# Designing a minibinder for a carboxymuconolactone decarboxylase family protein

The target is a bacterial protein of the carboxymuconolactone decarboxylase family, and the design is a helical minibinder of 91 residues.

Target sequence: MYQSEFCDVSYNEELNIAFVKWKQFCRGDAYRNPLRYALEIMAHSAGCNYCADTRQGFENEDADTEWVFNTFLPQAAKTTCRKIFFIIDADNALKDELEGQAAEMGKLFEVHYCFGLEEVKQILGH

Starting binder: GREEVKELARRLIEFVEELLRRDSPDEEEDERIKAFADEVKGYAYEYPKDPEIVRLLRAAMSLIMLFRRAGLSDRERLDQRIARLREVIAQ

Structure prediction before any mutation:
Amino acid sequence: MYQSEFCDVSYNEELNIAFVKWKQFCRGDAYRNPLRYALEIMAHSAGCNYCADTRQGFENEDADTEWVFNTFLPQAAKTTCRKIFFIIDADNALKDELEGQAAEMGKLFEVHYCFGLEEVKQILGH
Amino acid sequence: GREEVKELARRLIEFVEELLRRDSPDEEEDERIKAFADEVKGYAYEYPKDPEIVRLLRAAMSLIMLFRRAGLSDRERLDQRIARLREVIAQ
Repeated sequence: MYQSEFCDVSYNEELNIAFVKWKQFCRGDAYRNPLRYALEIMAHSAGCNYCADTRQGFENEDADTEWVFNTFLPQAAKTTCRKIFFIIDADNALKDELEGQAAEMGKLFEVHYCFGLEEVKQILGH
Repeated sequence: GREEVKELARRLIEFVEELLRRDSPDEEEDERIKAFADEVKGYAYEYPKDPEIVRLLRAAMSLIMLFRRAGLSDRERLDQRIARLREVIAQ
């Protein structure tokens, strides 16, 4: 379990996911360290996928977005992670903004946009 | 505080509405919208736990993100997000 005022990261054993829950805006190591912890979960749990709950999140600093695409995603692709889930707000147009990024992530992962953990469970067959 | 964030939100609305009235791009619009995004993120860092400020900043960022992705091409959704931001300012 990783916990800070910005983010919680846990292993959900039932769903076999690294679960990242954003709680407020952050940047730099406060942003990157939770994701490094999620990478460790994915590296040590065979078949583990990734889920980010972004409903309390914010748009990243450009440098952090660049780090995600240049470091985090390639490292996640070296694990057994195959699916990436984003939990988004049902009333929110963030889905539209995320679709612009989905093409690059879709080269490496099966990407899903969900409105809650129940939809994640359904897609994973639980 | 809250009034400073409301003023930022009002300036953002004025910026987008002026561009909608001209119905043409401004060569500086990318730079200006980035400056608004930077201001929003600055306030988000400063006031992470004030629920009224967080609501304002989320509504402002939602408008900014639509503008950055679609420019002026989605007028209906821009109008909807402007209206939402005005509503949040009034709270």

The site on the target is mostly loops, including Q24, F25, R27 and the stretch from R55 to E61, with D62, D96 and E97 on helices. Every structure and binding effect here is computed, not measured. Each round mutates the working design, meaning the best binder so far.

1. The first mutation is R to Q at position 69, in helix 3. The starting binder has no reliable pose, so the arginine has no contacts to describe. Incorporating glutamine is predicted to reduce affinity. The variant cannot be placed either, leaving the decline unexplained, and the starting binder stays.

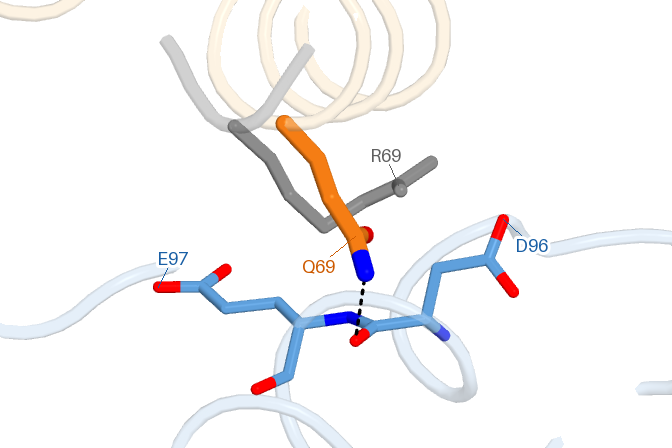
R to Q at position 69, with the old side chain in gray, the new one in orange and target D96 and E97 in blue. Only one of the repeated predictions is pictured each time, with dashes for its possible hydrogen bonds; the description keeps to bonds found in a majority of the models.

2. This round pairs E to D at position 29, in helix 2, with R to K at position 58, in helix 3. Neither old residue has dependable contacts. Predicted affinity increases, and this becomes the working design. Binder K58 packs against target F58 and hydrogen bonds to the backbone of target R55, while binder D29 makes no lasting contact. That suggests the lysine matters more, though neither mutation is tested alone.

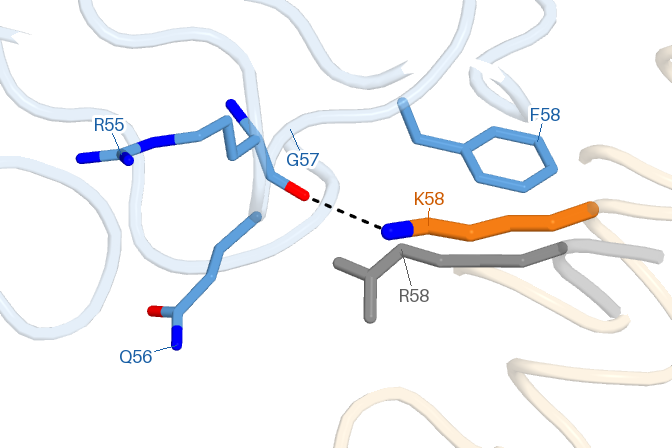
R to K at position 58, with target R55, Q56, G57 and F58.

3. Next is A to Y at position 44, in helix 2, where alanine nestles against target F25 and F58. The affinity forecast is a steep decline from the working design. The binder no longer docks convincingly, probably because a space that suits a methyl group cannot hold an aromatic ring.

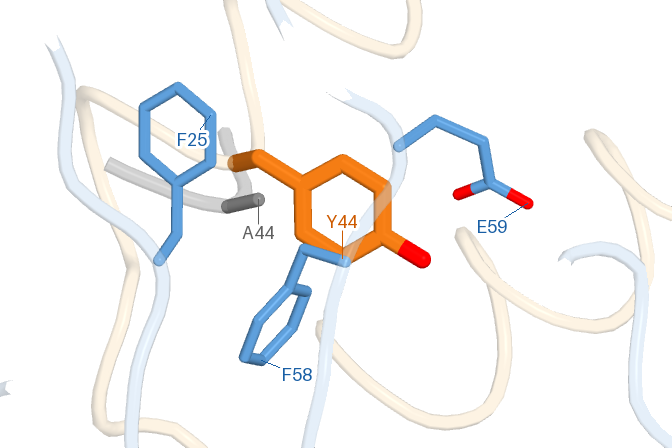
A to Y at position 44, with target F25, F58 and E59.

4. K to E at position 34, in helix 2, comes with L to W at position 57, in helix 3. The lysine grazes target D62, and the leucine rests on target F58. The computed verdict is greatly reduced binding. No reliable pose remains. Tryptophan may crowd F58, glutamate may repel D62, or both.

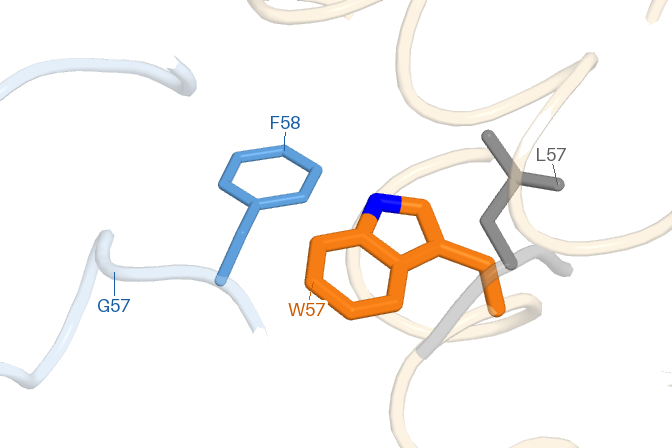
L to W at position 57, with target G57 and F58.

5. The mutation is K to Q at position 41, in helix 2. The lysine lies against target E59 and N60, hydrogen bonds to the N60 backbone and forms a salt bridge with target D62. Incorporating glutamine is predicted to boost affinity greatly, and it joins the working design. Binder Q41 gives up the salt bridge but packs against target F25 and E61 and bonds to the backbones of E59 and N60. Its neutral amide, able to donate and accept hydrogen bonds, seems a better match for this loop.

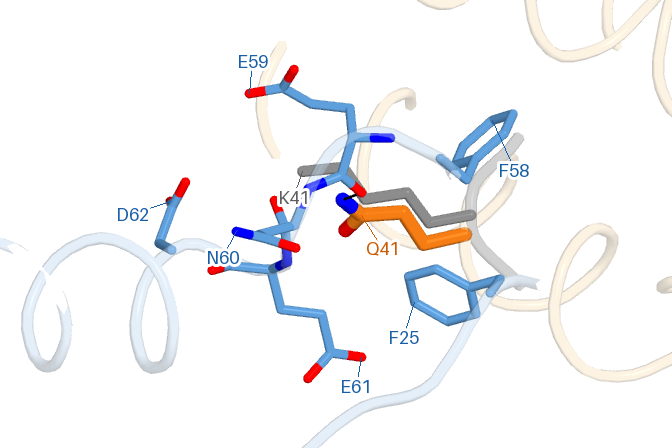
K to Q at position 41, with target F25 and F58 through D62.

6. This round combines Y to V at position 45, in helix 2, with M to E at position 61, in helix 3. The tyrosine contacts target F25 and R27, the methionine target F58 and E59. Modelled affinity falls far below the working design's. Binder V45 reaches only F25. Binder E61 keeps the packing and bonds to the backbone of target E59, but sits near that residue's negative charge. Binder K34, V40 and Q41 also lose contacts. Repulsion and thinner packing plausibly outweigh the added bond.

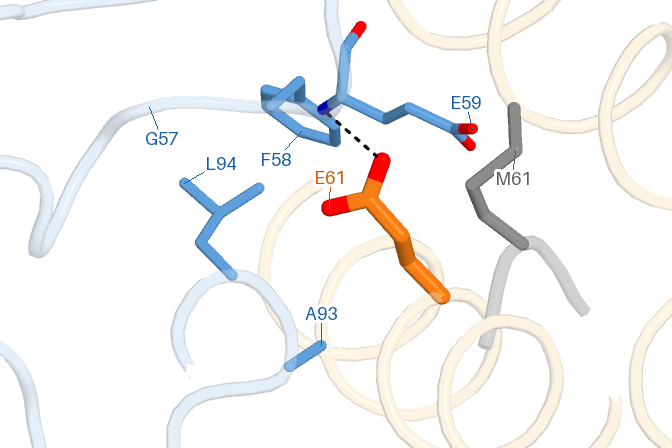
M to E at position 61, with target G57, F58, E59, A93 and L94.

7. Y to N at position 45 accompanies R to E at position 81, in helix 4. The tyrosine leans on target F25 and R27, and the arginine pairs with target E97. The prediction is a large drop in affinity. The binder adopts a different pose, its N45 brushing target N16, A46 and G47 and its E81 finding no steady partner. Losing both ring and salt bridge may undermine the earlier arrangement.

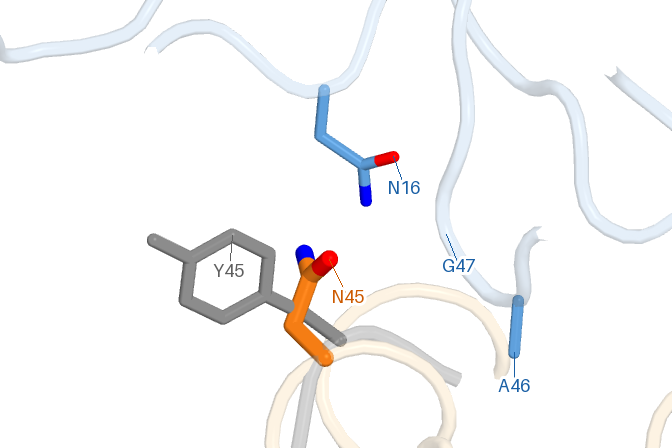
Y to N at position 45, with the binders overlaid beside target N16, A46 and G47.

8. Next come K to F at position 34 and P to Q at position 48, in the loop after helix 2. The lysine now forms a salt bridge with target D62, and the proline touches target Q24. The predicted verdict is much weaker binding. Binder F34 only skims D62. Binder Q48 keeps the Q24 contact and bonds to the backbone of target F25, but neighbouring K49 loses its hydrogen bond to Q24. The missing charge pair is one plausible cause.

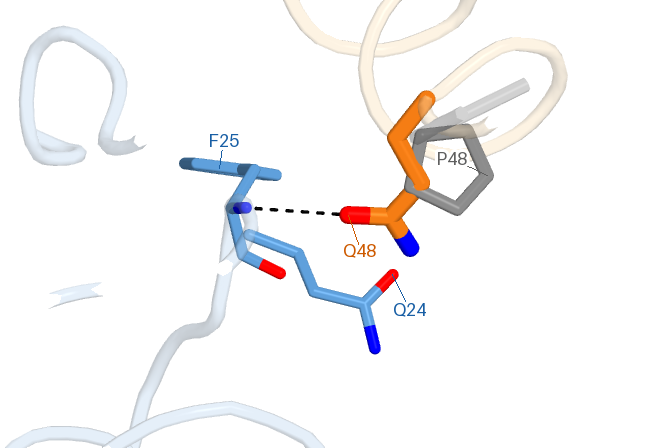
P to Q at position 48, with target Q24 and F25.

9. Q to M at position 41 is paired with M to I at position 61. The glutamine bonds to the backbones of target E59 and N60, while the methionine lies along target F58 and E59. Incorporating both is expected to cut affinity sharply. The binder's placement becomes uncertain. Methionine cannot reproduce the amide's hydrogen bonds, and branched isoleucine may fit poorly where a flexible chain lay.

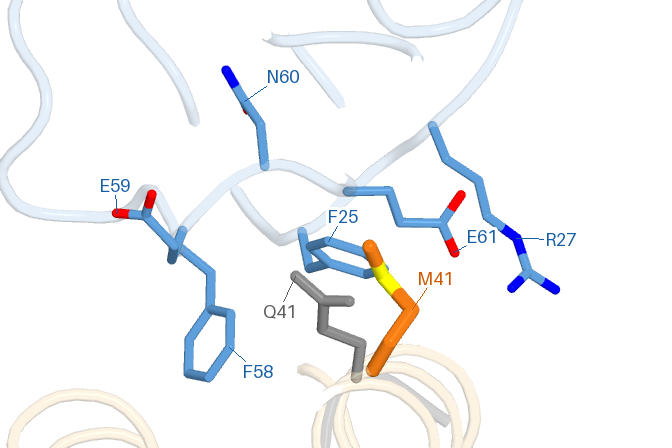
Q to M at position 41, overlaid on the earlier pose with target F25, R27 and F58 through E61.

10. The mutations are Y to A at position 45 and R to K at position 77, in helix 4. The tyrosine covers target F25 and R27, and the arginine forms a salt bridge with target D96. The variant's predicted affinity is far lower. No trustworthy pose emerges. Since lysine preserves the charge, the lost ring is the likelier cause, though the effects are not separated.

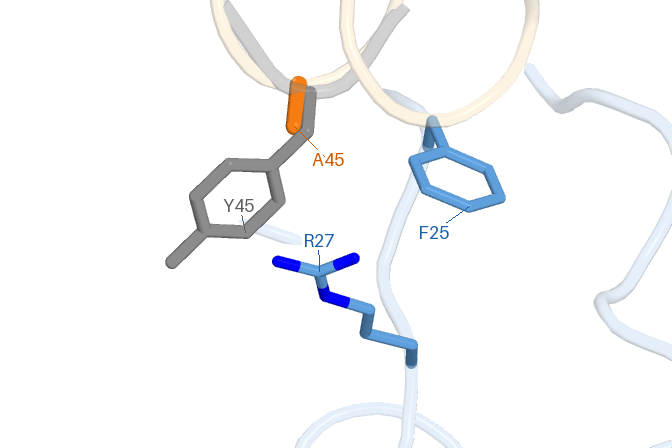
Y to A at position 45, overlaid on the earlier pose with target F25 and R27.

11. This round makes L to F at position 57 and M to F at position 61. Both old residues press against target F58. The affinity forecast is a major decline from the working design. The binder loses its defined placement, suggesting that rigid rings fit badly here even though they are hydrophobic.

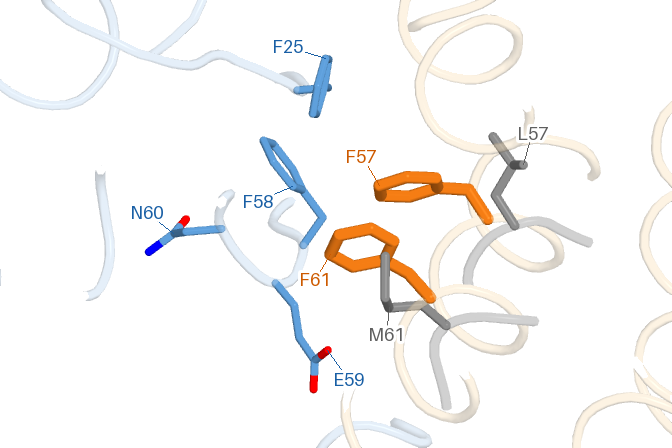
L to F at position 57 and M to F at position 61, with target F25, F58, E59 and N60.

12. L to M at position 66 changes a helix 3 residue that just grazes target E97. The computed verdict is essentially unchanged binding, and the working design keeps leucine. The methionine makes similarly faint contact with target D96, so this peripheral position probably tolerates a conservative swap.

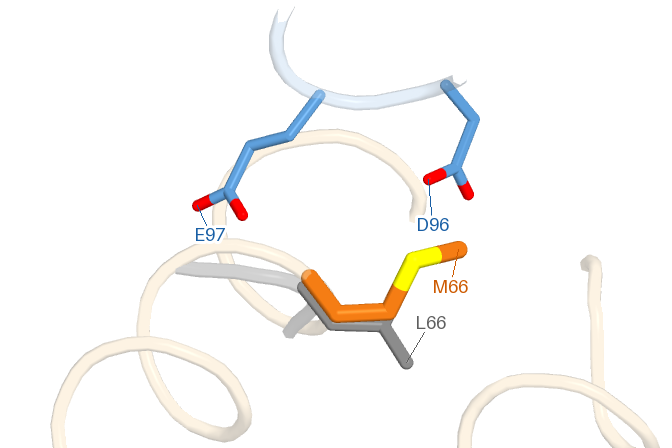
L to M at position 66, with target D96 and E97.

13. A to R at position 44 comes with R to Q at position 81. The alanine sits against target F25 and F58, and the arginine pairs with target E97. Incorporating both is predicted to reduce affinity substantially. Binder R44 still contacts both rings and Q41 gains contact with F58, but Q81 has no stable partner and K49 loses its bond to target Q24. Crowding at position 44 or the lost salt bridge could be responsible.

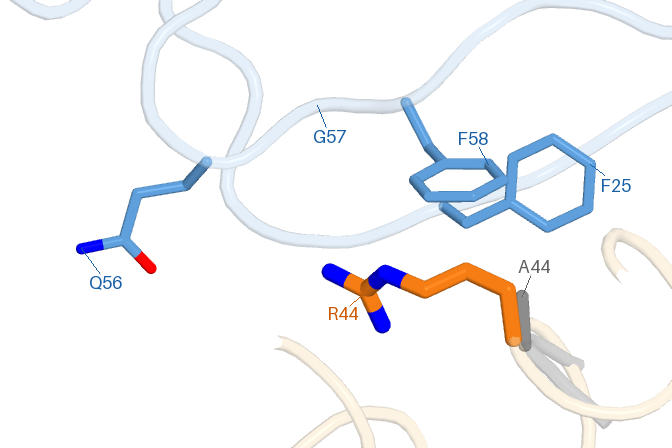
A to R at position 44, with target F25, Q56, G57 and F58.

14. Next are K to R at loop position 49 and L to N at position 57. The lysine hydrogen bonds to target Q24, and the leucine meets target F58. Modelled affinity decreases steeply. In a changed pose, binder R49 forms a salt bridge with target E5 while N57 hardly reaches target F25. The new charge pair apparently cannot replace hydrophobic packing on F58.

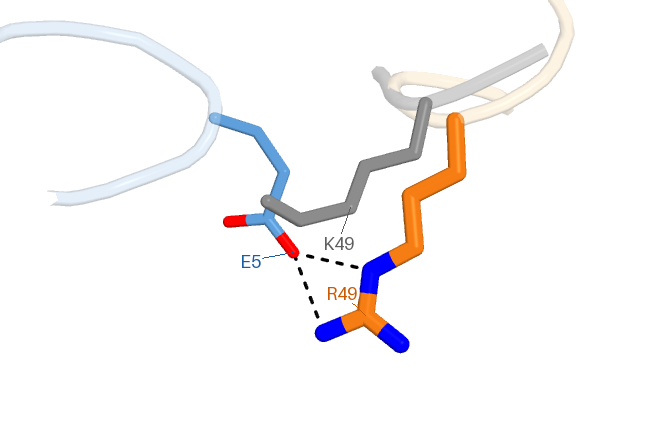
K to R at position 49, with the binders overlaid beside target E5.

15. This round combines Q to M at position 41 with L to M at position 66. The glutamine contacts target F25 and E61 and the E59 and N60 backbones, while the leucine skims target E97. The prediction is a large loss of affinity. No dependable pose survives. Because the position 66 mutation is about neutral alone, losing the glutamine and its hydrogen bonds is the likely cause.

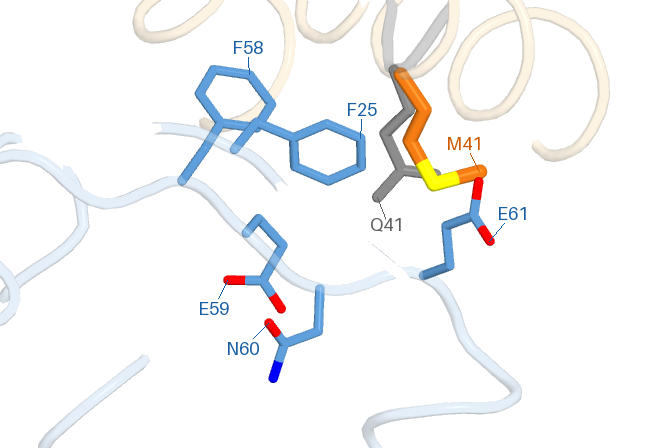
Q to M at position 41, overlaid on the earlier pose with target F25 and F58 through E61.

16. K to E at position 58 accompanies R to M at position 69. The lysine rests on target F58 and the arginine on target E97. The predicted verdict is severely reduced binding. The binder cannot be placed with confidence. Both mutations remove positive charge and one adds an acid, which probably suits this acidic site poorly.

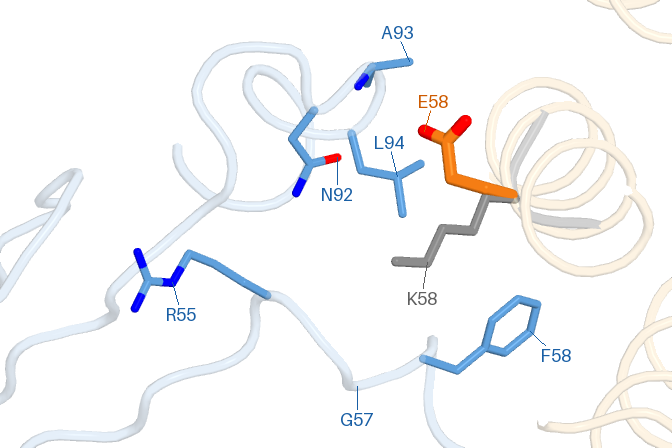
K to E at position 58, overlaid on the earlier pose with target R55, G57, F58 and N92 through L94.

17. The mutations are Y to W at position 45 and L to F at position 57. The tyrosine meets target F25 and R27, the leucine target F58. Incorporating both is expected to lower affinity greatly. The pose becomes unreliable, perhaps because one or both larger side chains overfill the space around the target's rings.

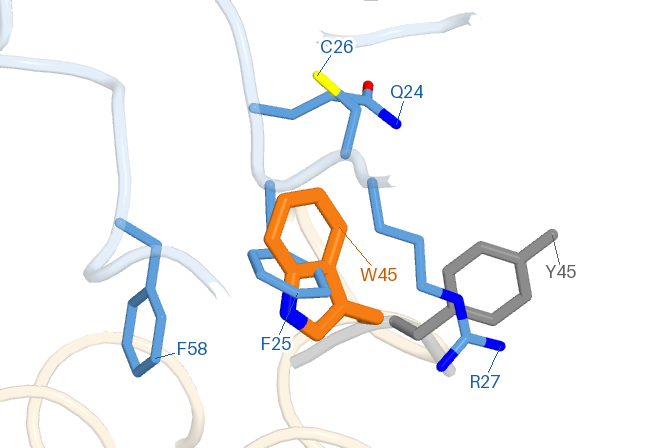
Y to W at position 45, overlaid on the earlier pose with target Q24 through R27 and F58.

18. A to K at position 37, in helix 2, is paired with P to G at position 48. The alanine has no consistent target contact, and the proline touches target Q24. Predicted affinity increases, and both mutations enter the working design. Binder K37 bonds to the backbone of target N60 and takes over the salt bridge to target D62 from K34. Binder G48 only brushes Q24, while K49 trades its Q24 hydrogen bond for packing and pairs with target E5. Binder R69 gains a salt bridge with target E97. Better charge pairing and a more flexible loop may both help.

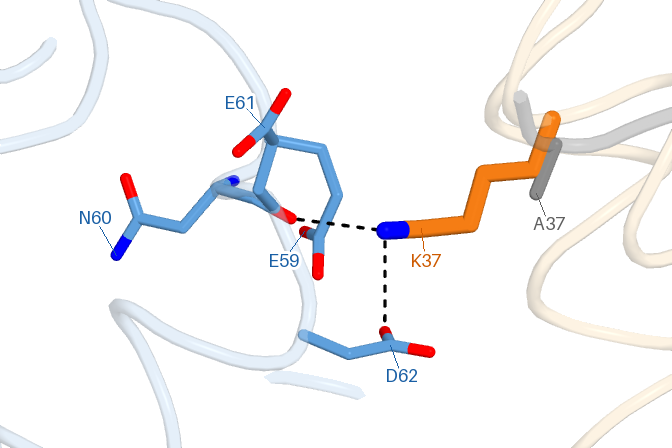
A to K at position 37, with target E59, N60, E61 and D62.

19. L to R at position 57 replaces the leucine lying against target F58. The affinity forecast is a sharp decline from the working design. No convincing pose remains, probably because a long, charged side chain is costly to bury in this hydrophobic contact.

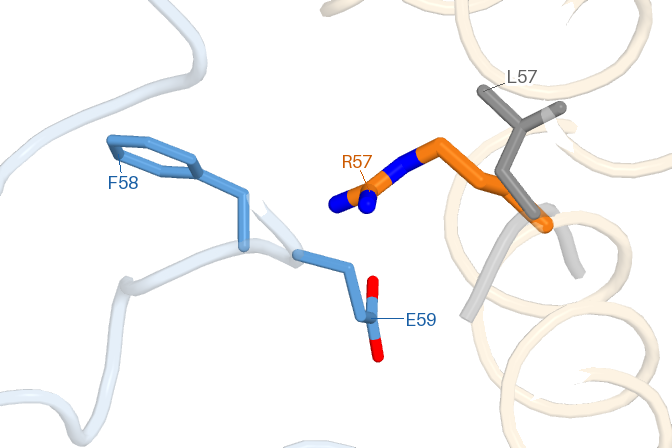
L to R at position 57, with target F58 and E59.

The best design comes from round 18. It carries E to D at position 29, A to K at 37, K to Q at 41, P to G at 48 and R to K at 58. Its interface is confidently modelled, and its predicted binding is far better than the starting binder's.

Final binder: GREEVKELARRLIEFVEELLRRDSPDEEDDERIKAFKDEVQGYAYEYGKDPEIVRLLKAAMSLIMLFRRAGLSDRERLDQRIARLREVIAQ

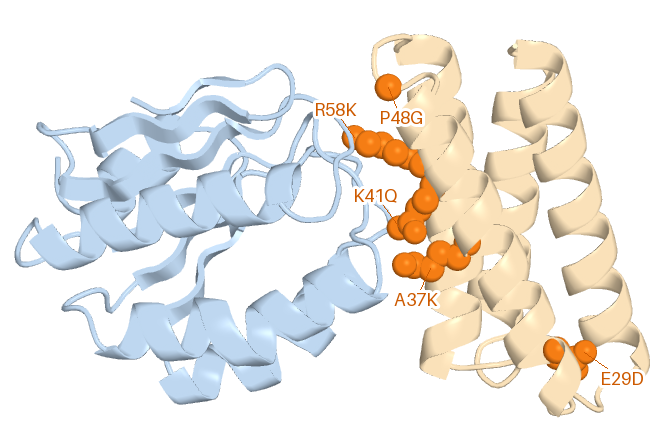
The final complex, with the target in pale blue, the binder in pale orange and side chains that differ from the start as orange spheres.

The predictions favor a close fit around target F25 and F58. On the binder, that means a small alanine at 44, tyrosine at 45, and nonaromatic hydrophobic side chains at V40, L57 and M61. They also favor hydrogen bonds to the target's loop backbone, from a glutamine at 41 to E59 and N60, and from a lysine at 58 to R55 and G57. Binder S62 adds packing against target L94, and M65 against target E59 and E97.

Around that center, the models favor positive charges facing the target's acids: binder K37 and R68 with D62, K49 with E5, R69 with E97, and R77 with D96. The clearest things to avoid are a bulky ring at binder position 44, arginine at 57 and methionine in place of the amide at 41. Paired mutations also argue, less directly, against aromatic rings at 57 and 61, replacing the tyrosine at 45, and adding acids opposite this already acidic surface.